The target is a Roadblock/LC7 domain-containing protein from Rhodanobacteraceae.

Target sequence: MNTIADKDYAAEAAVCQRHVDSLVATHTGIRGAVIATTDGFEIAAHVDSSVSVAKLAAMVSSLSALSEAVSRESKIGSSRDLMIDAESGRLLLVDASTGARKRVLAVLCDNRETLGQALWAVRSCREAILRELEGH

Starting binder: DDDEDDEAIAALLEQIRRQINGAIRLARRYADDPDDPDVQEAIAIHLATVAILSRLAIRHWRRRNR

A model of the two together, with the target as the first chain:
């Protein structure tokens, strides 16, 4: 029997899943996306079937924690976004938190997306998710 | 200076708590499949992150007490 808290998480997952599916489907250069809590709990994922979502969510959680630590040690405040720019693409991590519910949206892009296109798409997805979750 | 180190330690301990929670949730969620190497690695990533953050916290603790 699901509790009220379990029902709330199911609704959150459904909203997040719809938006990450749409992000990947509507942007040529976006290869995959995951949204997870900052402690590594998967909320939604759209990735190739060969990818372990549990491992990916743990990596995203670790990157978020280490980015926060680096930012504070460097005295530039709390970390917001992280970009890994690599030979064949980019990985973007953007904060998707609402209040105490800490989340990260991680998006894998290839080089067909310019940086500006990728940032706009990911931030638009984030805003749409947050608006739907906070609106009701 | 002592206040800065105390704040850094507190922030690092909160990050450590989140990583430990991640490892615990994976262990509970996948208790019926303990030999899955991807789950094992996910848990290991959380624990390795705890180790790194702990060393940073210890550095602040040592600096505070010099």
């Amino acid at each position: 029997m699901n509790t009220i808290a379990d029902k709330d998480y199911a609704a959150e997952a459904a909203v997040c899943q719809r938006h990450v599916d749409s992000l990947v489907a509507t942007h040529t250069g976006i290869r995959g996306a995951v949204i997870a809590t900052t402690d590594g709990f998967e909320i939604a994922a759209h990735v190739d079937s060969s990818v372990s979502v549990a491992k990916l969510a743990a990596m995203v959680s670790s990157l978020s924690a280490l980015s926060e630590a680096v930012s504070r040690e460097s005295k530039i405040g709390s970390s917001r976004d992280l970009m890994i720019d690599a030979e064949s693409g980019r990985l973007l991590l953007v904060d998707a938190s609402t209040g105490a519910r800490k989340r990260v949206l991680a998006v894998l892009c290839d080089n067909r997306e310019t940086l500006g296109q990728a940032l706009w798409a990911v931030r638009s997805c984030r805003e749409a998710i947050l608006r739907e979750l906070e609106g009701h | 200076d002592d206040d800065e180190d105390d704040e850094a330690i507190a922030a690092l301990l909160e990050q450590i708590r989140r990583q430990i929670n991640g490892a615990i949730r994976l262990a509970r969620r996948y208790a019926d499949d303990p030999d899955d190497p991807d789950v094992q690695e996910a848990i290991a990533i959380h624990l390795a992150t705890v180790a790194i953050l702990s060393r940073l916290a210890i550095r602040h603790w040592r600096r505070r007490n010099r």

All structures and binding changes here are computed from modelled interfaces, not measured.

## Round 1

Q: Binder R18 rests against target D39 and K102, and binder I45 against target A58 and M59. What does R18->K/I45->K do?

A: Predicted binding is far weaker, and the binder cannot be placed reliably. Burying a charge against nonpolar A58 and M59 may be costly, though either swap could be responsible.

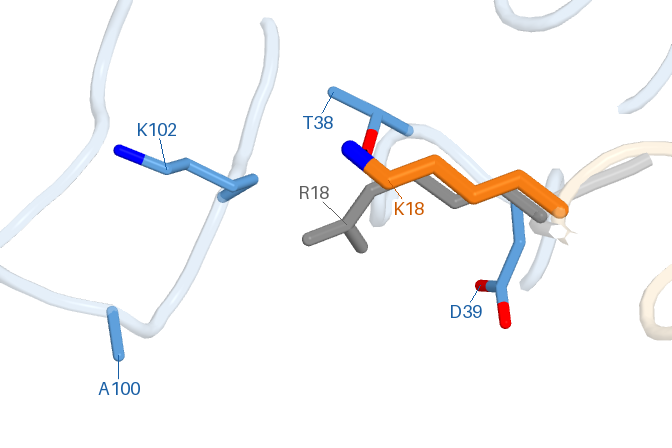
R18->K near target D39 and K102, with the old side chain gray, the new one orange and target residues blue. Throughout, dashed lines are the polar contacts of just the one model drawn; the text follows the consensus of the predictions, so the two can differ.

## Round 2

Q: Binder R29 has no lasting target contact. What follows from R29->F?

A: Predicted affinity is essentially unchanged. The ring reaches target T3, a contact that seems to add little. The starting design stays.

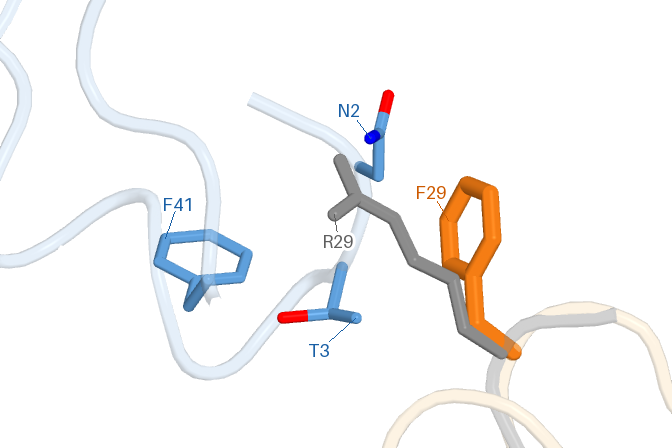
R29->F with target N2, T3 and F41.

## Round 3

Q: Binder E41 forms a salt bridge with target K55, while binder R29 is free. How does R29->F/E41->I fare?

A: The pair is predicted to be tolerated, without gain. F29 meets target T3 and I4, and I41 still leans on K55, so the salt bridge appears dispensable here.

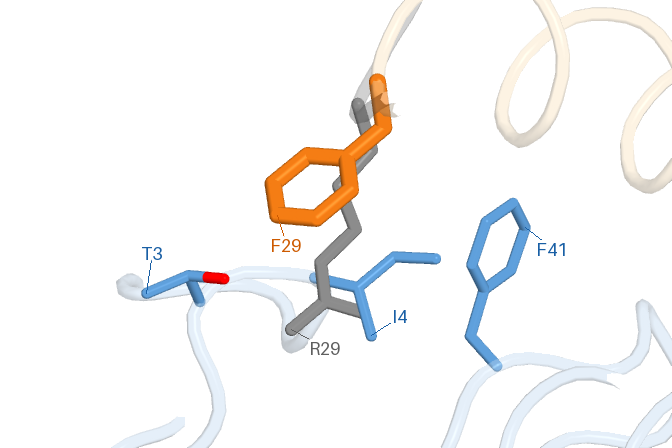
R29->F with target T3, I4 and F41.

## Round 4

Q: What if binder E41, the partner of target K55, changes alone, as E41->N?

A: Predicted binding holds about level. N41 only grazes K55, again suggesting that the starting design depends little on this pairing.

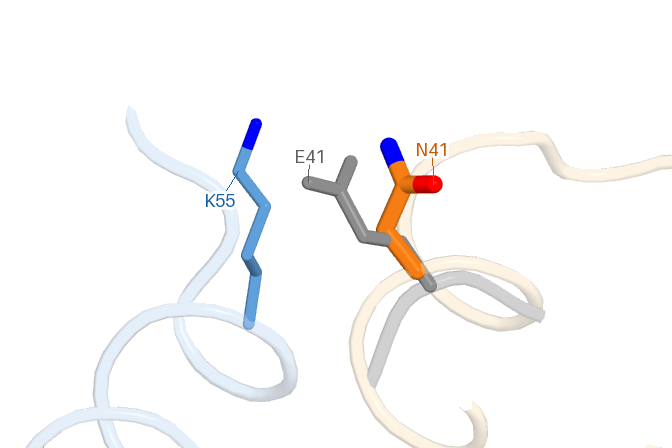
E41->N with target K55.

## Round 5

Q: Binder Q15 touches target E68, and binder R18 touches target D39 and K102. What about Q15->L/R18->D?

A: This is a better predicted binder and becomes the best design so far. L15 spans target A65, E68 and A69, while D18 hydrogen-bonds to target T38 and still touches D39. Leucine plausibly suits the exposed alanines of this helix, but the swaps' contributions cannot be separated.

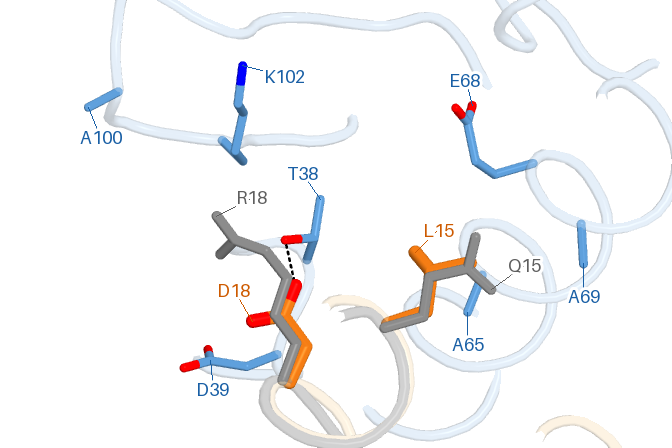
Q15->L/R18->D with target T38, D39, A65, E68 and A69.

## Round 6

Q: Binder R29 now forms a salt bridge with target E42, and binder H46 lies against target A58. What does R29->Y/H46->M bring?

A: Predicted affinity decreases sharply. Y29 finds no steady partner, while M46 still meets A58. Binder I45 loses A58, and binder Q19 gives up its bond to the backbone of target S61, gaining contacts with S62 and A65. These shifts suggest a disturbed fit at the centre.

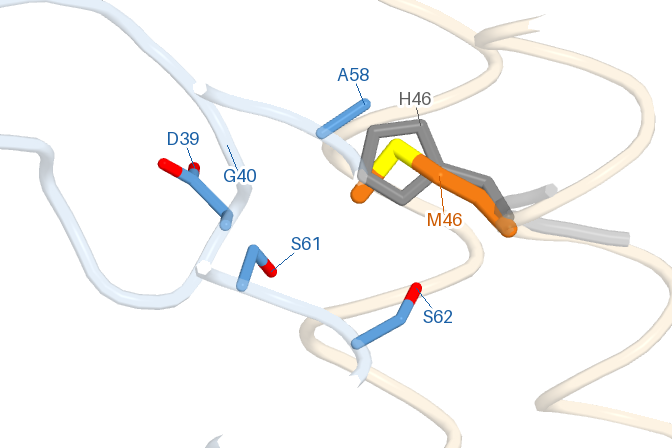
H46->M with target A58, S61 and S62.

## Round 7

Q: Binder L15 covers target A65, E68 and A69. Binder R25 forms a salt bridge with target D39 and touches F41. How does L15->N/R25->Y compare?

A: It is predicted to bind much worse. N15 merely brushes A65 and E68, and Y25 keeps F41 without the salt bridge. Both losses may matter.

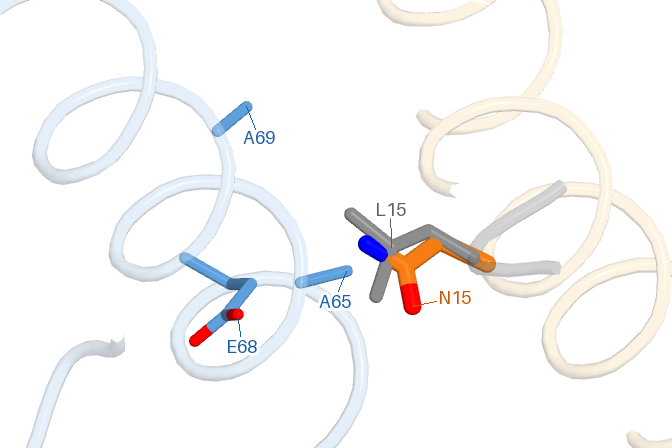
L15->N with target A65, E68 and A69.

## Round 8

Q: Binder R29 pairs with target E42, while binder T49 hydrogen-bonds to target S62 and touches L66. What comes of R29->N/T49->W?

A: The result is a far poorer predicted binder, with no dependable placement on the target. Tryptophan is probably too bulky for threonine's spot, though it is not tested alone.

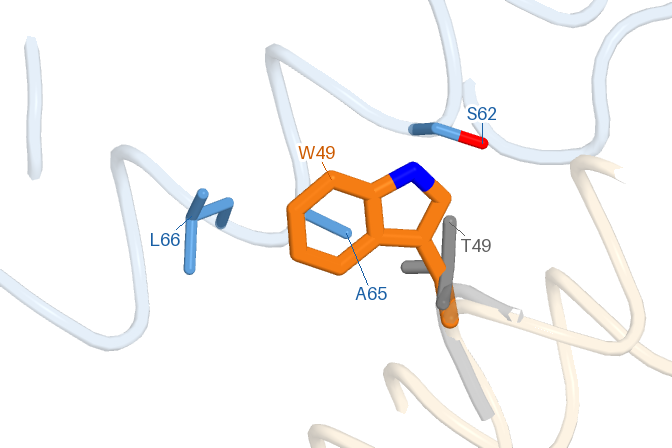
T49->W with target S62, A65 and L66.

## Round 9

Q: Binder L15 sits over target A65, E68 and A69, and binder R25 meets target D39 and F41. What happens with L15->F/R25->Q?

A: The pair is predicted to be severely damaging, and the binding arrangement becomes uncertain. A rigid ring may fit poorly at 15, and glutamine cannot form a salt bridge with D39.

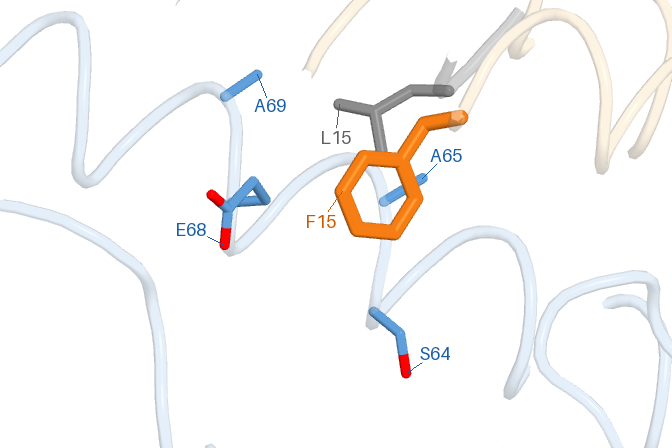
L15->F with target A65, E68 and A69.

## Round 10

Q: What is the effect of R29->K on the binder, where arginine pairs with target E42?

A: Predicted binding hardly moves, and the swap is not kept. K29 holds no steady contact, so the bridge seems optional. This hints that the swaps at 46 and 49 drove the losses in rounds 6 and 8.

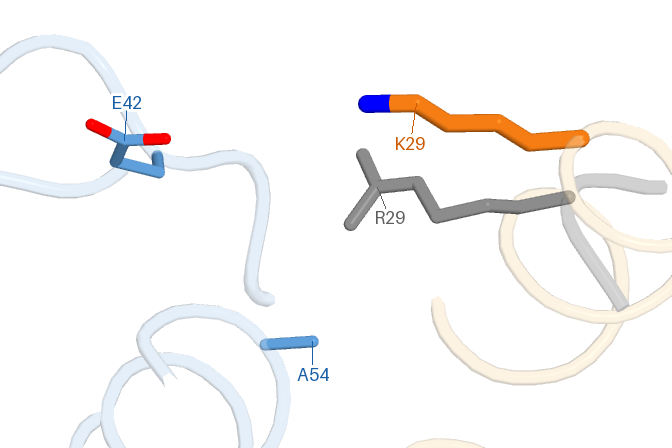
R29->K with target E42 and A54.

## Round 11

Q: Binder A42 lightly touches target A54, K55 and A58. What does A42->S change?

A: Predicted affinity decreases, although S42 gains a hydrogen bond to the backbone of K55. Taking a hydroxyl out of water may cost more than that bond returns.

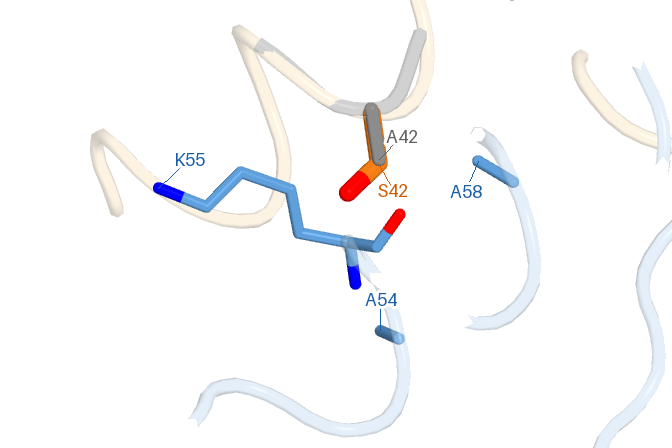
A42->S with target A54, K55 and A58.

## Round 12

Q: Binder R25 engages target D39 and F41, and binder I52 rests on target L66. Where does R25->W/I52->K lead?

A: Predicted binding is weaker. W25 retains only F41, K52 scarcely reaches L66, and binder D18 loses its hydrogen bond to target T38. Each swap probably removes a good match, one charged and one hydrophobic.

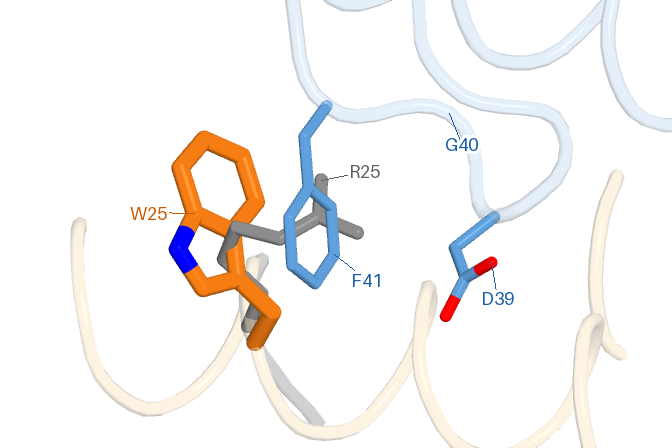
R25->W with target D39, G40 and F41.

## Round 13

Q: With binder L15 on target A65, E68 and A69, and binder R25 on target D39 and F41, how does L15->R/R25->A do?

A: It is a poorer predicted binder. R15 touches only A65 and forms no salt bridge with E68. A25 keeps F41 but loses D39. Added contact between binder D18 and target T38 apparently cannot compensate.

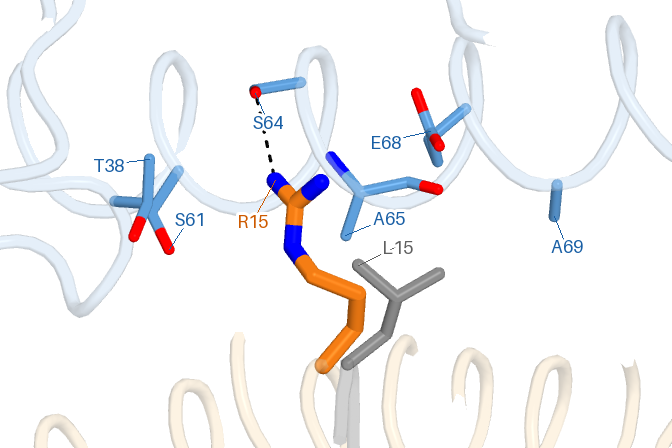
L15->R with target A65, E68 and A69.

## Round 14

Q: Binder A11 touches target R72, and binder L15 spans target A65, E68 and A69. What results from A11->Q/L15->I?

A: The design is predicted to bind worse. Q11 keeps R72 and binder Q19 gains A65, but I15 misses A69. Isoleucine branches nearer the backbone and may cover the patch less well than leucine, though Q11 could also contribute.

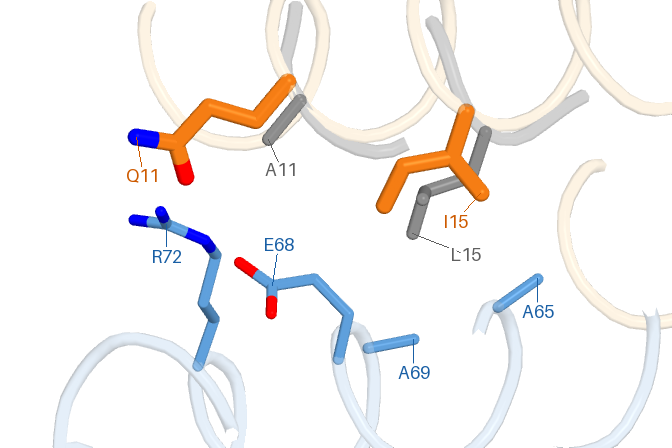
A11->Q/L15->I with target A65, E68, A69 and R72.

## Round 15

Q: Binder Q19 hydrogen-bonds to both the side chain and backbone of target S61, and binder L53 contacts target L66. What does Q19->N/L53->V do?

A: Predicted affinity decreases steeply, leaving no trustworthy model of the complex. Both replacements are one carbon shorter and may fall short of their partners.

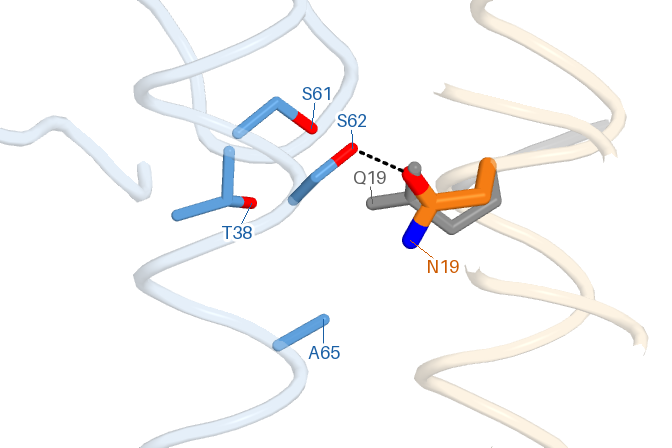
Q19->N with target S61, S62 and A65.

## Round 16

Q: In the best design so far, binder E41 touches target K55 without a salt bridge. What about E41->D?

A: Predicted binding is stronger, and the swap is carried forward. D41 forms a salt bridge with K55. Since uncharged replacements changed little earlier, the benefit may lie in how the shorter side chain positions its charge.

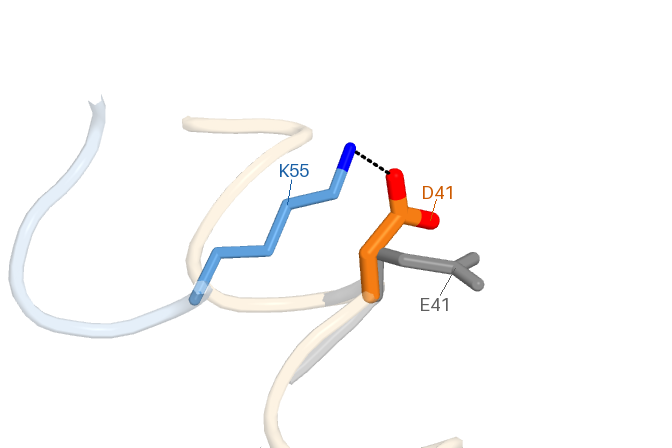
E41->D with target K55.

## Round 17

Q: Binder L12 makes only glancing contact with target A69 and E73. How does L12->K fare?

A: The swap is predicted to be damaging. K12 just brushes E73, binder H60 loses its hold on that residue, and binder E4 loses its salt bridge with target K75. Leucine may help keep this end of the binder seated.

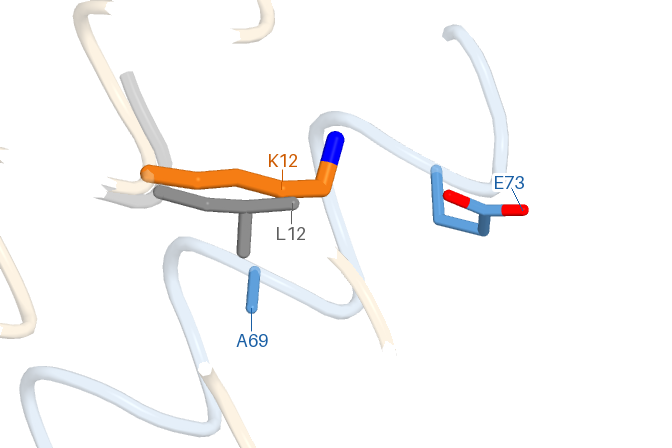
L12->K with target A69 and E73.

## Round 18

Q: Binder D38 touches target S52 and forms a salt bridge with K55. What follows from D38->T?

A: Predicted binding is much weaker. T38 stays against S52 and gains a hydrogen bond to it, but loses K55. Removing a negative charge near that lysine is a likely cause.

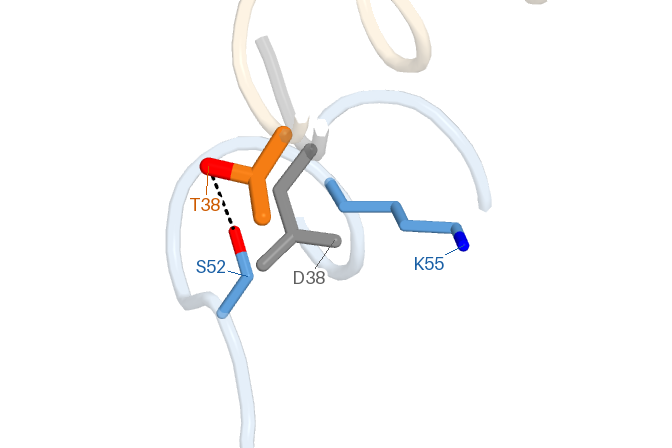
D38->T with target S52 and K55.

## Round 19

Q: Binder A11 rests on target R72, and binder V39 has no regular target contact. What does A11->N/V39->L bring?

A: The pair is predicted to be advantageous and is kept. N11 adds a hydrogen bond to R72, and L39 grazes target A54; either may help. The gain comes despite binder D18 sitting close to like-charged target D39, and binder D38 losing its salt bridge with target K55. That bridge alone may therefore not explain round 18.

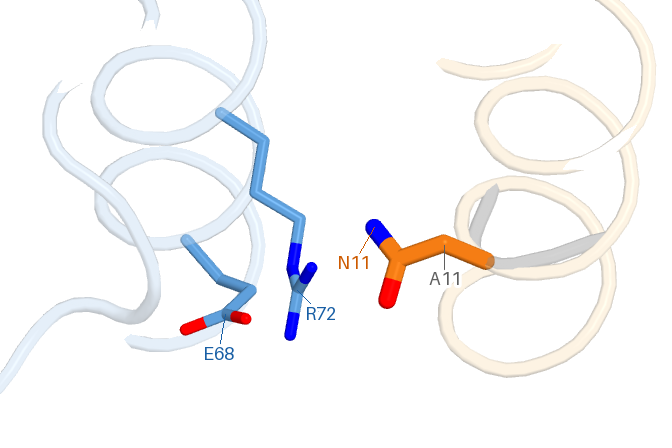
A11->N with target E68 and R72.

## The final design

The best design overall carries A11->N/Q15->L/R18->D/V39->L/E41->D. It is predicted to bind far better than the start, with a confidently modelled interface.

Final binder: DDDEDDEAIANLLELIRDQINGAIRLARRYADDPDDPDLQDAIAIHLATVAILSRLAIRHWRRRNR

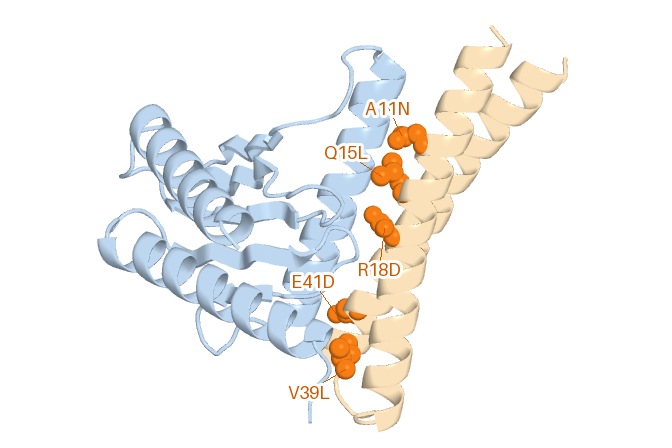
The final complex, with the target pale blue, the binder pale orange and side chains that differ from the start as orange spheres.

## What this target wants

The predictions favor closely fitted nonpolar side chains along the target's helical face: binder L15 over target A65 and A69, I45 against A58 and M59, and I52 and L53 against L66. Among these, binder Q19 and T49 hydrogen-bond to target S61 and S62, and binder H46 touches target A58. Most evidence here comes from paired swaps, so individual roles remain inferred.

Around that core, the predictions favor polar partners: aspartates at binder 38 and 41 near target K55, binder R25 at target D39, and binder D18 and N11 bonding to target T38 and R72. Binder E4 and H60 hold target K75 and E73. Binder position 29 appears more forgiving.

Single swaps argue against lysine at binder 12, serine at 42 and threonine at 38, the last two despite new hydrogen bonds. Paired swaps suggest avoiding charges at 15, 45 and 52, large rings at 15 and 49, methionine at 46, shorter side chains at 19 and 53, and the loss of arginine at 25.